# Minibinder swaps against a Bacteroidota histidine kinase

The target was a histidine kinase from Bacteroidota, possibly just one domain of it.

Target sequence: MKRIPISNFLEKSQLFYTIIIGLDGTYMYVSPSYDQNFGANKGSLNGQNFSVTLHPDDIAICEEIGTLCLTHPEKSFPFTLRKLDGKGGYVITKWEIQALPDDQGKPVGIFCVGFNITTYMDTQEKLDQAASELDDISYMQSHGVRKPLANIMGLADLLNEAEDPAHYKRIILMLQQSAAELDDIIKEISNKRI

Starting binder: SDEEEADRELFALLRSLLRDRSRDPPDPAAAIPNIRALIAFIREIVASDELTEDERLDLFEHVLDAMERSIDIIRRSAR

A model of the two together, with the target as the first chain:
């Protein structure tokens, strides 16, 4: 099998996982971040069955979705899986998958891109309680996030026009500030209840 | 080339992931974690030396669209 080209962005990403599963259900490729989070040792997942990283209750549905993916090679499929965290628990991961064709269009595996959503689910019980109390401030919540989102969109347009490295870096810093402002708003909503 | 086609397919799959194509009823409790994940994605996309300007702007557009959908879920659930 030829070397499968993976984008340098995705290979280096700390947040996005990229994997390729062969038709026999084994790992053909895992990105470094996936390997670091779910492998016992560097490279140890290669050749192992996909199930070694899954919560046992999710194996059957993963097999069903994989079969659906291979029988509809022109479509991609979303799904959510519990991955074992190595500490007796699990993390929740979200995925999009699509069949990997050979030169003649015949499926030889499955491309998967995903990420760990559990990292962002702190204070879930606090958020549920806050949501029940927020009927009267829900407009302010939506309004409060609109401004930093609009700023991010406008700064993205300016990146397209940036002509020199110093200007580009200034726009990036302003984007980072607007993203931090948005994150602070989300944290404030999560932390209203103690 | 084969590498360019593979890159396009892989970025298309990434864009689909960002769109969060759940078929289940929207879950307001998941909307905040999704937004926080998307903020982290913005930081990585901004900082990357591995994206062209076109790829960076395309990913931004999809991230912001996904944020707007998550915000809308929160608004509807709080009504």
């Amino acid at each position: 099998m030829k070397r499968i080209p993976i984008s340098n962005f995705l290979e280096k990403s700390q947040l996005f996982y990229t994997i390729i599963i062969g038709l026999d259900g084994t790992y053909m490729y895992v990105s470094p971040s996936y390997d670091q989070n779910f492998g016992a040792n560097k490279g140890s997942l290669n050749g192992q069955n996909f199930s070694v990283t899954l919560h046992p209750d999710d194996i059957a549905i993963c097999e069903e979705i994989g079969t659906l993916c291979l029988t509809h090679p022109e479509k991609s499929f979303p799904f959510t899986l519990r991955k074992l965290d190595g500490k007796g628990g699990y993390v929740i991961t979200k995925w999009e998958i699509q069949a990997l064709p050979d030169d003649q269009g015949k499926p030889v595996g499955i491309f998967c891109v995903g990420f760990n959503i559990t990292t962002y689910m702190d204070t879930q019980e606090k958020l549920d309680q806050a949501a029940s109390e927020l009927d009267d401030i829900s407009y302010m919540q939506s309004h409060g996030v609109r401004k930093p989102l609009a700023n991010i969109m406008g700064l993205a347009d300016l990146l397209n026009e940036a002509e020199d490295p110093a200007h580009y870096k200034r726009i990036i810093l302003m984007l980072q500030q607007s993203a931090a402002e948005l994150d602070d708003i989300i944290k404030e909503i999560s932390n209203k209840r103690i | 080339s084969d590498e360019e086609e593979a890159d396009r397919e892989l970025f298309a799959l990434l864009r689909s992931l960002l769109r969060d194509r759940s078929r289940d009823p929207p879950d307001p409790a998941a909307a905040i974690p999704n937004i926080r994940a998307l903020i982290a994605f913005i930081r990585e996309i901004v900082a990357s030396d591995e994206l062209t300007e076109d790829e960076r702007l395309d990913l931004f557009e999809h991230v912001l669209d996904a944020m707007e959908r998550s915000i809308d879920i929160i608004r509807r659930s709080a009504r």

All structures and binding changes here were predicted by a computational model, not measured.

## E50D

By the model's reckoning, E50D bound more strongly than the starting design, and it became the incumbent. In its binder loop, the shorter Asp50 gave up a hydrogen bond to target Asn8 but kept its contacts with Asn8 and Phe9 and its salt bridge to Lys12. Binder Phe60 also reached target Leu159. These small shifts did not clearly explain the gain.

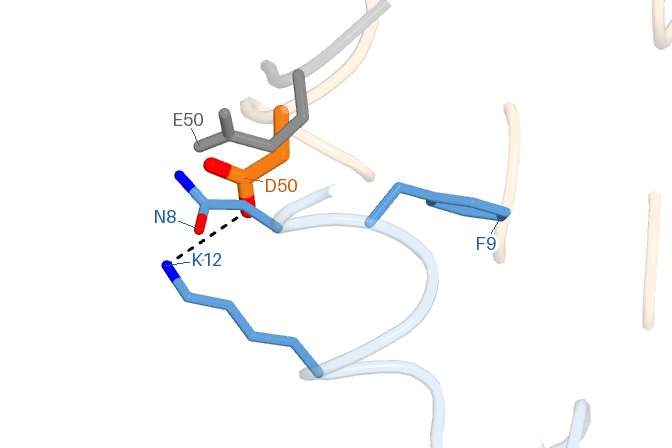
E50D beside target Asn8, Phe9 and Lys12, with the old side chain gray, the new one orange and target residues blue. The close-ups each come from a single predicted structure, whose polar contacts are dashed; the discussion ignores those that don't recur across predictions.

## P33Y, F41M, M67L

With these swaps, the predicted grip was far looser than the incumbent's, and the mutant could not be placed reliably. Binder Pro33 had rested against target Ile117, Tyr120 and Met121, Phe41 against Leu15, Phe16 and Phe115, and Met67 against Leu149 and Leu182. Any of these largely nonpolar fits may have been spoiled.

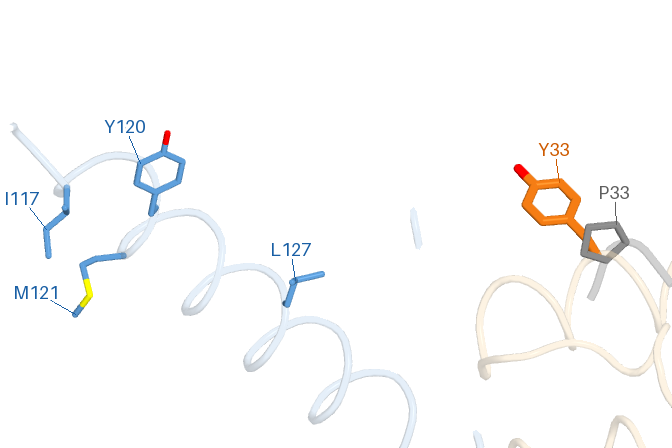
P33Y with target Ile117, Tyr120, Met121 and Leu127.

## L13F, D50Y, E53N

Modelled binding deteriorated sharply, leaving no trustworthy complex. Binder Leu13 had lain on the target's strands around Ile97, Phe111 and Val113, where a ring may have been too bulky. Tyr50 could not replace the salt bridge to target Lys12, and Glu53 had touched target Tyr168. The effects could not be separated.

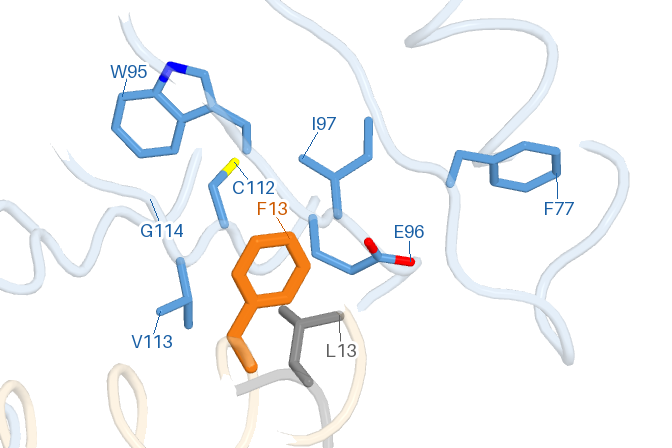
L13F overlaid on the earlier design's pose, near target Glu96, Ile97 and Val113.

## L10A, L17Q, V46Q

The predicted interaction suffered badly, and the docking became uncertain. Binder Leu10 had met target Ile6, Leu10 and Phe111, while Val46 had met Ile172 and Gln176. Binder Leu17 had covered a broad patch including target Phe16, Trp95, Val113 and Phe115. Shrinking these side chains or making them polar probably sacrificed hydrophobic burial.

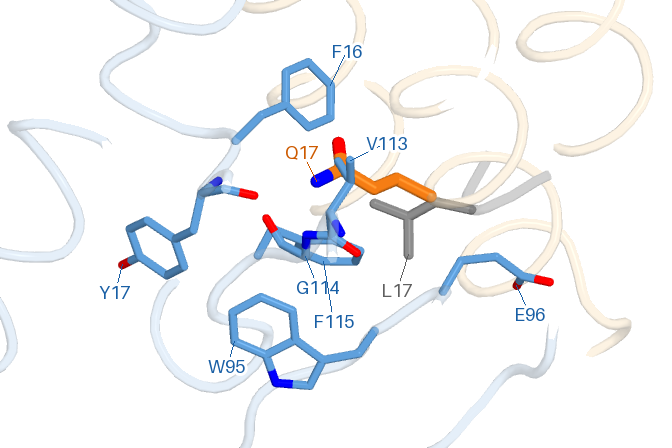
L17Q overlaid on the earlier design's pose, among target Phe16, Trp95, Val113 and Phe115.

## E44A, R75Y, A78R

This mutant was expected to bind far less tightly than the incumbent, and its placement was unresolved. Binder Glu44 had hydrogen-bonded to target Ser13 and the backbone of Gln14 and Leu15, which alanine's side chain cannot do. Binder Arg75 had sat near the like-charged target Arg146, and Ala78 had only grazed the target. Losing Glu44 was a plausible but unproven cause.

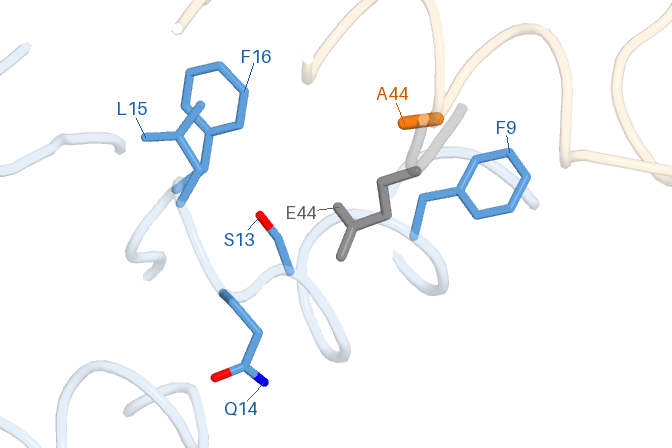
E44A with target Ser13, Gln14 and Leu15.

## E55Y, E61Q

There was reason to expect much weaker binding from this pair, which gave no dependable binding mode. In the binder's third helix, Glu55 had made no lasting target contact and Glu61 had only brushed target Asn160. The contacts did not explain the loss.

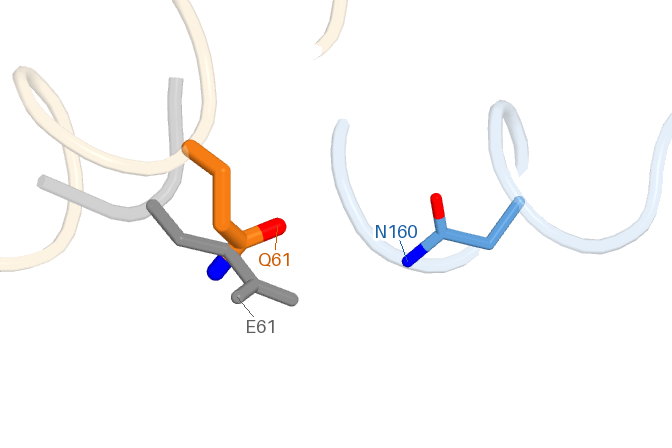
E61Q beside target Asn160.

## E68D

The model rated E68D about level with the incumbent, which stayed. Binder Glu68 had skimmed target Leu149 and Met153, and Asp68 skimmed only Leu149. Elsewhere, binder Ile39 gained target Ile186 while Phe60 lost Leu159. An acid at the interface's edge apparently could be shortened at little cost.

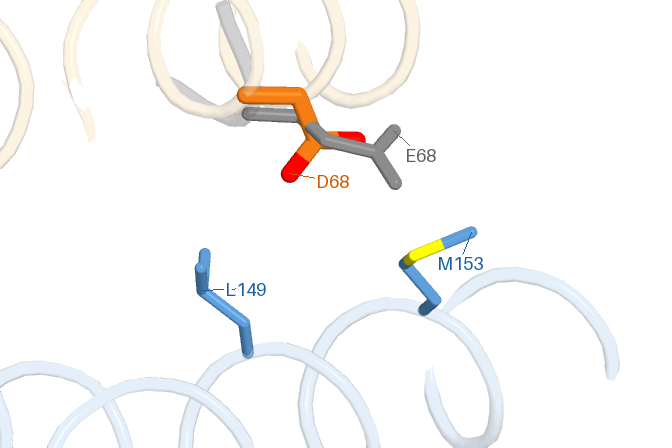
E68D near target Leu149 and Met153.

## E9I, V46L

Once these swaps were made, the predicted grip tightened, and the mutant became the incumbent. In the binder's first helix, Glu9 had hardly reached target Phe111, whereas Ile9 settled against Gln98, Pro101 and Phe111. In the second, Leu46 kept target Ile172 and Gln176 and added Leu175. Both plausibly buried more nonpolar surface, though neither was tested alone.

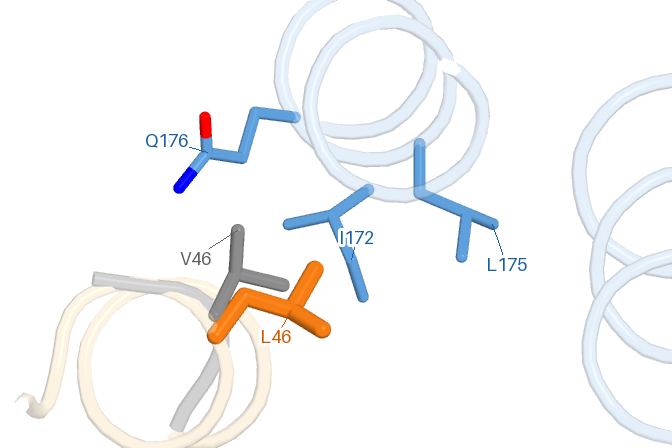
V46L with target Ile172, Leu175 and Gln176.

## A29M, R36M, E44I

Computed binding fell steeply. Binder Met29 gained target Leu127, and Met36 kept the contacts Arg36 had made with Tyr120 and Ile186. Binder Ile44 moved onto target Ile6 and Phe9, abandoning the hydrogen bonds to Ser13 and the Gln14 backbone. As with the E44A mutant, this suggested that the target loop needed a polar partner.

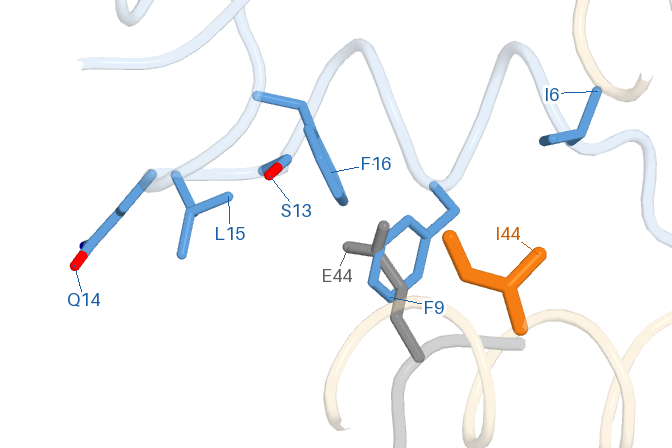
E44I with target Ile6, Phe9, Ser13 and Gln14.

## E3V, A37G, F41Y

The modelled interaction suffered greatly. Binder Val3 still touched target Pro5, and Tyr41 still met Leu15, Phe16 and Phe115, but Gly37 lost Tyr120. Binder Arg21 also lost its hydrogen bond to the target's Ser76 backbone. Glycine may have loosened the second helix, or the tyrosine hydroxyl may have suited its nonpolar surroundings poorly.

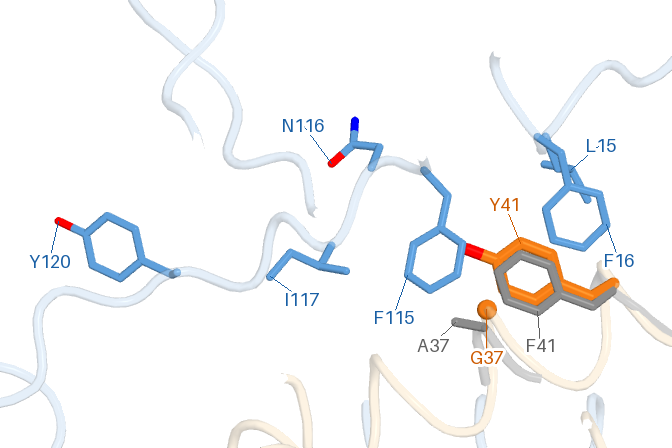
F41Y and A37G with target Leu15, Phe16, Phe115 and Tyr120.

## A40E

Taken alone, A40E was predicted to bind far less tightly than the incumbent. Binder Ala40 had fitted against target Tyr120. Glu40 lost that contact and brought its negative charge close to target Asp183. Repulsion, perhaps compounded by bulk, was the likely cause.

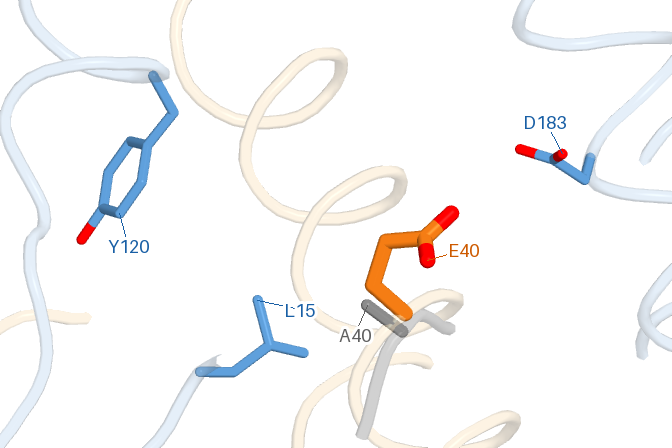
A40E with target Leu15, Tyr120 and Asp183.

## I9A, L14I, R21K

These swaps were expected to make binding much weaker. Binder Ala9 kept only target Phe111, and Ile14 held Phe16 but traded Phe9 and Val113 for Leu10. Binder Arg21 had hydrogen-bonded to target Ser76 and formed a salt bridge with Glu96, whereas Lys21 merely grazed Pro78. Charge alone apparently could not reproduce arginine's reach and bonding, though any of the swaps could have contributed.

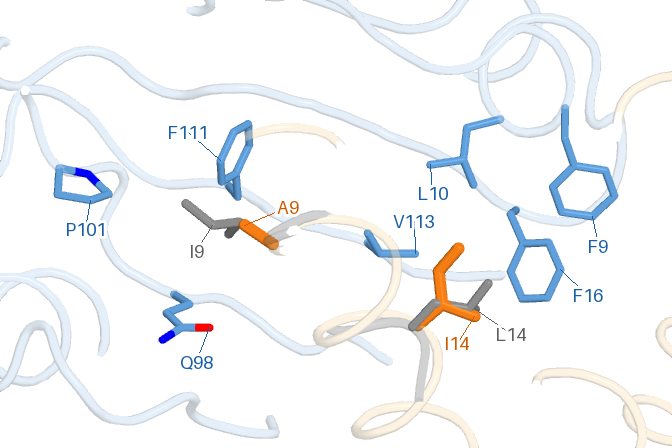
L14I and I9A with target Phe9, Leu10, Phe16, Gln98, Pro101 and Phe111.

## I9S

By the model's reckoning, I9S was far weaker than the incumbent, with no reliable docking. Small, polar serine presumably could not cover target Gln98, Pro101 and Phe111 as binder Ile9 had. Earlier designs had docked with Glu9, however, so lost contacts did not fully explain the collapse.

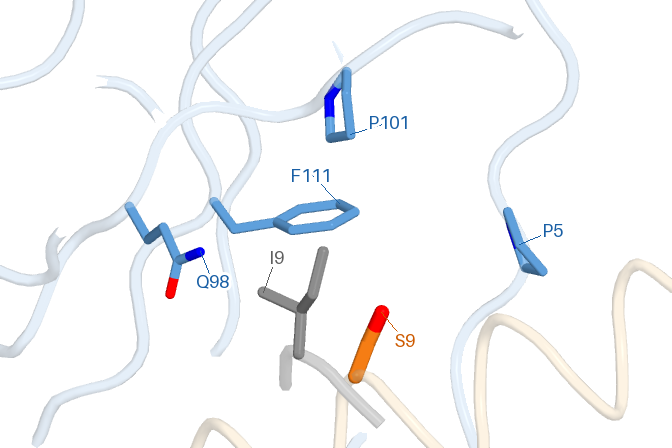
I9S overlaid on the earlier design's pose, near target Gln98, Pro101 and Phe111.

## E55Y, I71F, A78G

With these third-helix swaps, the predicted grip was tighter, and the mutant became the incumbent. Binder Tyr55 found target Pro5 and Ile6, where Glu55 had made no stable contact. Binder Ile71 had only skimmed target Leu149, but Phe71 nestled against Val145 and Ile186. Gly78 gave up target Ile137. The added rings probably outweighed that loss, although E55Y had fared badly alongside E61Q, so its effect may depend on context.

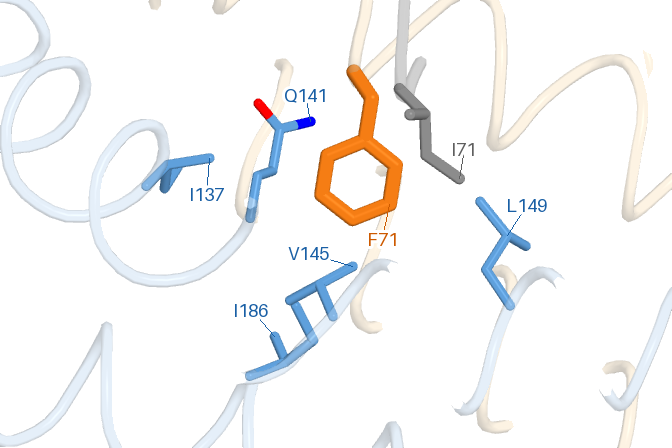
I71F with target Val145, Leu149 and Ile186.

## L17I, R21E

Modelled binding deteriorated severely, and the complex became uncertain. Isoleucine branches nearer the backbone than leucine and may have fitted binder Leu17's site around target Phe16, Trp95 and Phe115 poorly. R21E put an acid where arginine had paired with target Glu96, inviting repulsion. Either swap could have been responsible.

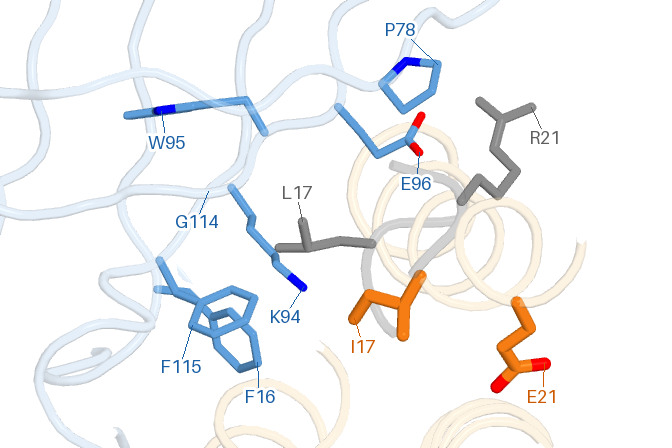
L17I and R21E overlaid on the earlier design's pose, with target Phe16, Pro78, Trp95 and Glu96.

## E3K, A29D, F71S

The predicted interaction suffered heavily. Binder Lys3 picked up target Pro5, while Asp29, like alanine before it, made only glancing contacts. Ser71 lost target Ile186 and scarcely reached Val145 and Leu149. Removing the ring from this hydrophobic patch was a likely contributor, though it was not isolated.

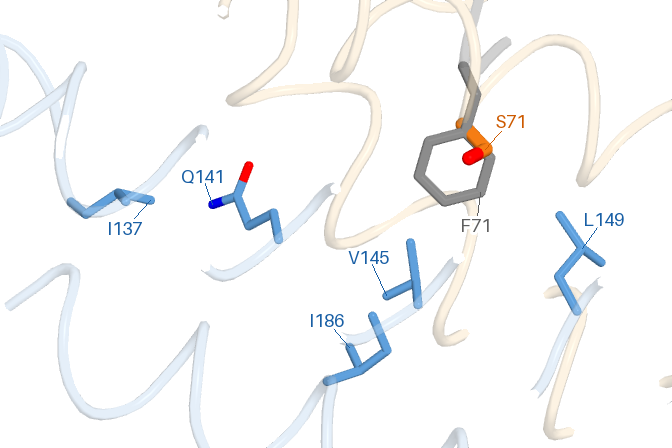
F71S with target Val145, Leu149 and Ile186.

## The resulting design

The best design overall carried E9I, V46L, E50D, E55Y, I71F and A78G. It was predicted to bind far better than the starting design, with a confidently modelled interface.

Final binder: SDEEEADRILFALLRSLLRDRSRDPPDPAAAIPNIRALIAFIREILASDDLTEDYRLDLFEHVLDAMERSFDIIRRSGR

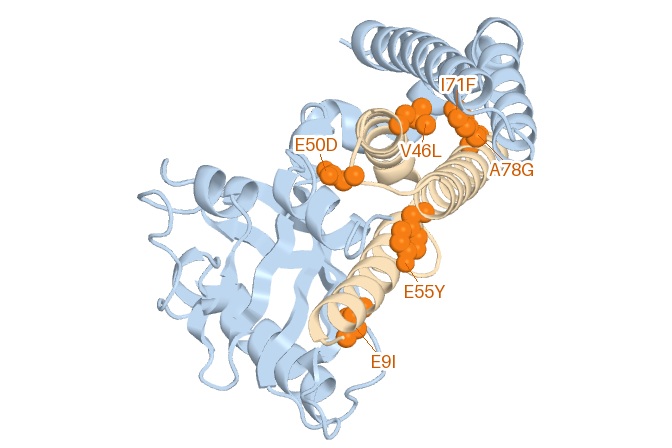
The final complex, with the target pale blue, the binder pale orange and side chains that differ from the start as orange spheres.

## What this target wants

The predictions favored hydrophobic cover on both the target's strands and its helices. Binder Ile9, Leu13, Leu17 and Phe41 covered the strand surface spanning target Phe16, Phe111, Val113 and Phe115. Binder Leu46, Phe60, Met67 and Phe71 met the helical surface including target Val145, Leu175, Leu182 and Ile186. Larger nonpolar side chains at binder positions 9, 46, 55 and 71 accompanied predicted gains, though always in combination.

The favored polar anchors were binder Arg21 against target Ser76 and Glu96, Glu44 against the Ser13 to Leu15 loop, and Asp50 against Lys12. Small side chains, Ala37 and Ala40, appeared to suit target Tyr120.

The clearest swaps to avoid, each predicted to be costly alone, were glutamate at binder position 40, near target Asp183, and serine at position 9. Every mutant altering binder Leu17, Arg21, Phe41 or Glu44 also lost heavily in the model, but each carried other swaps too.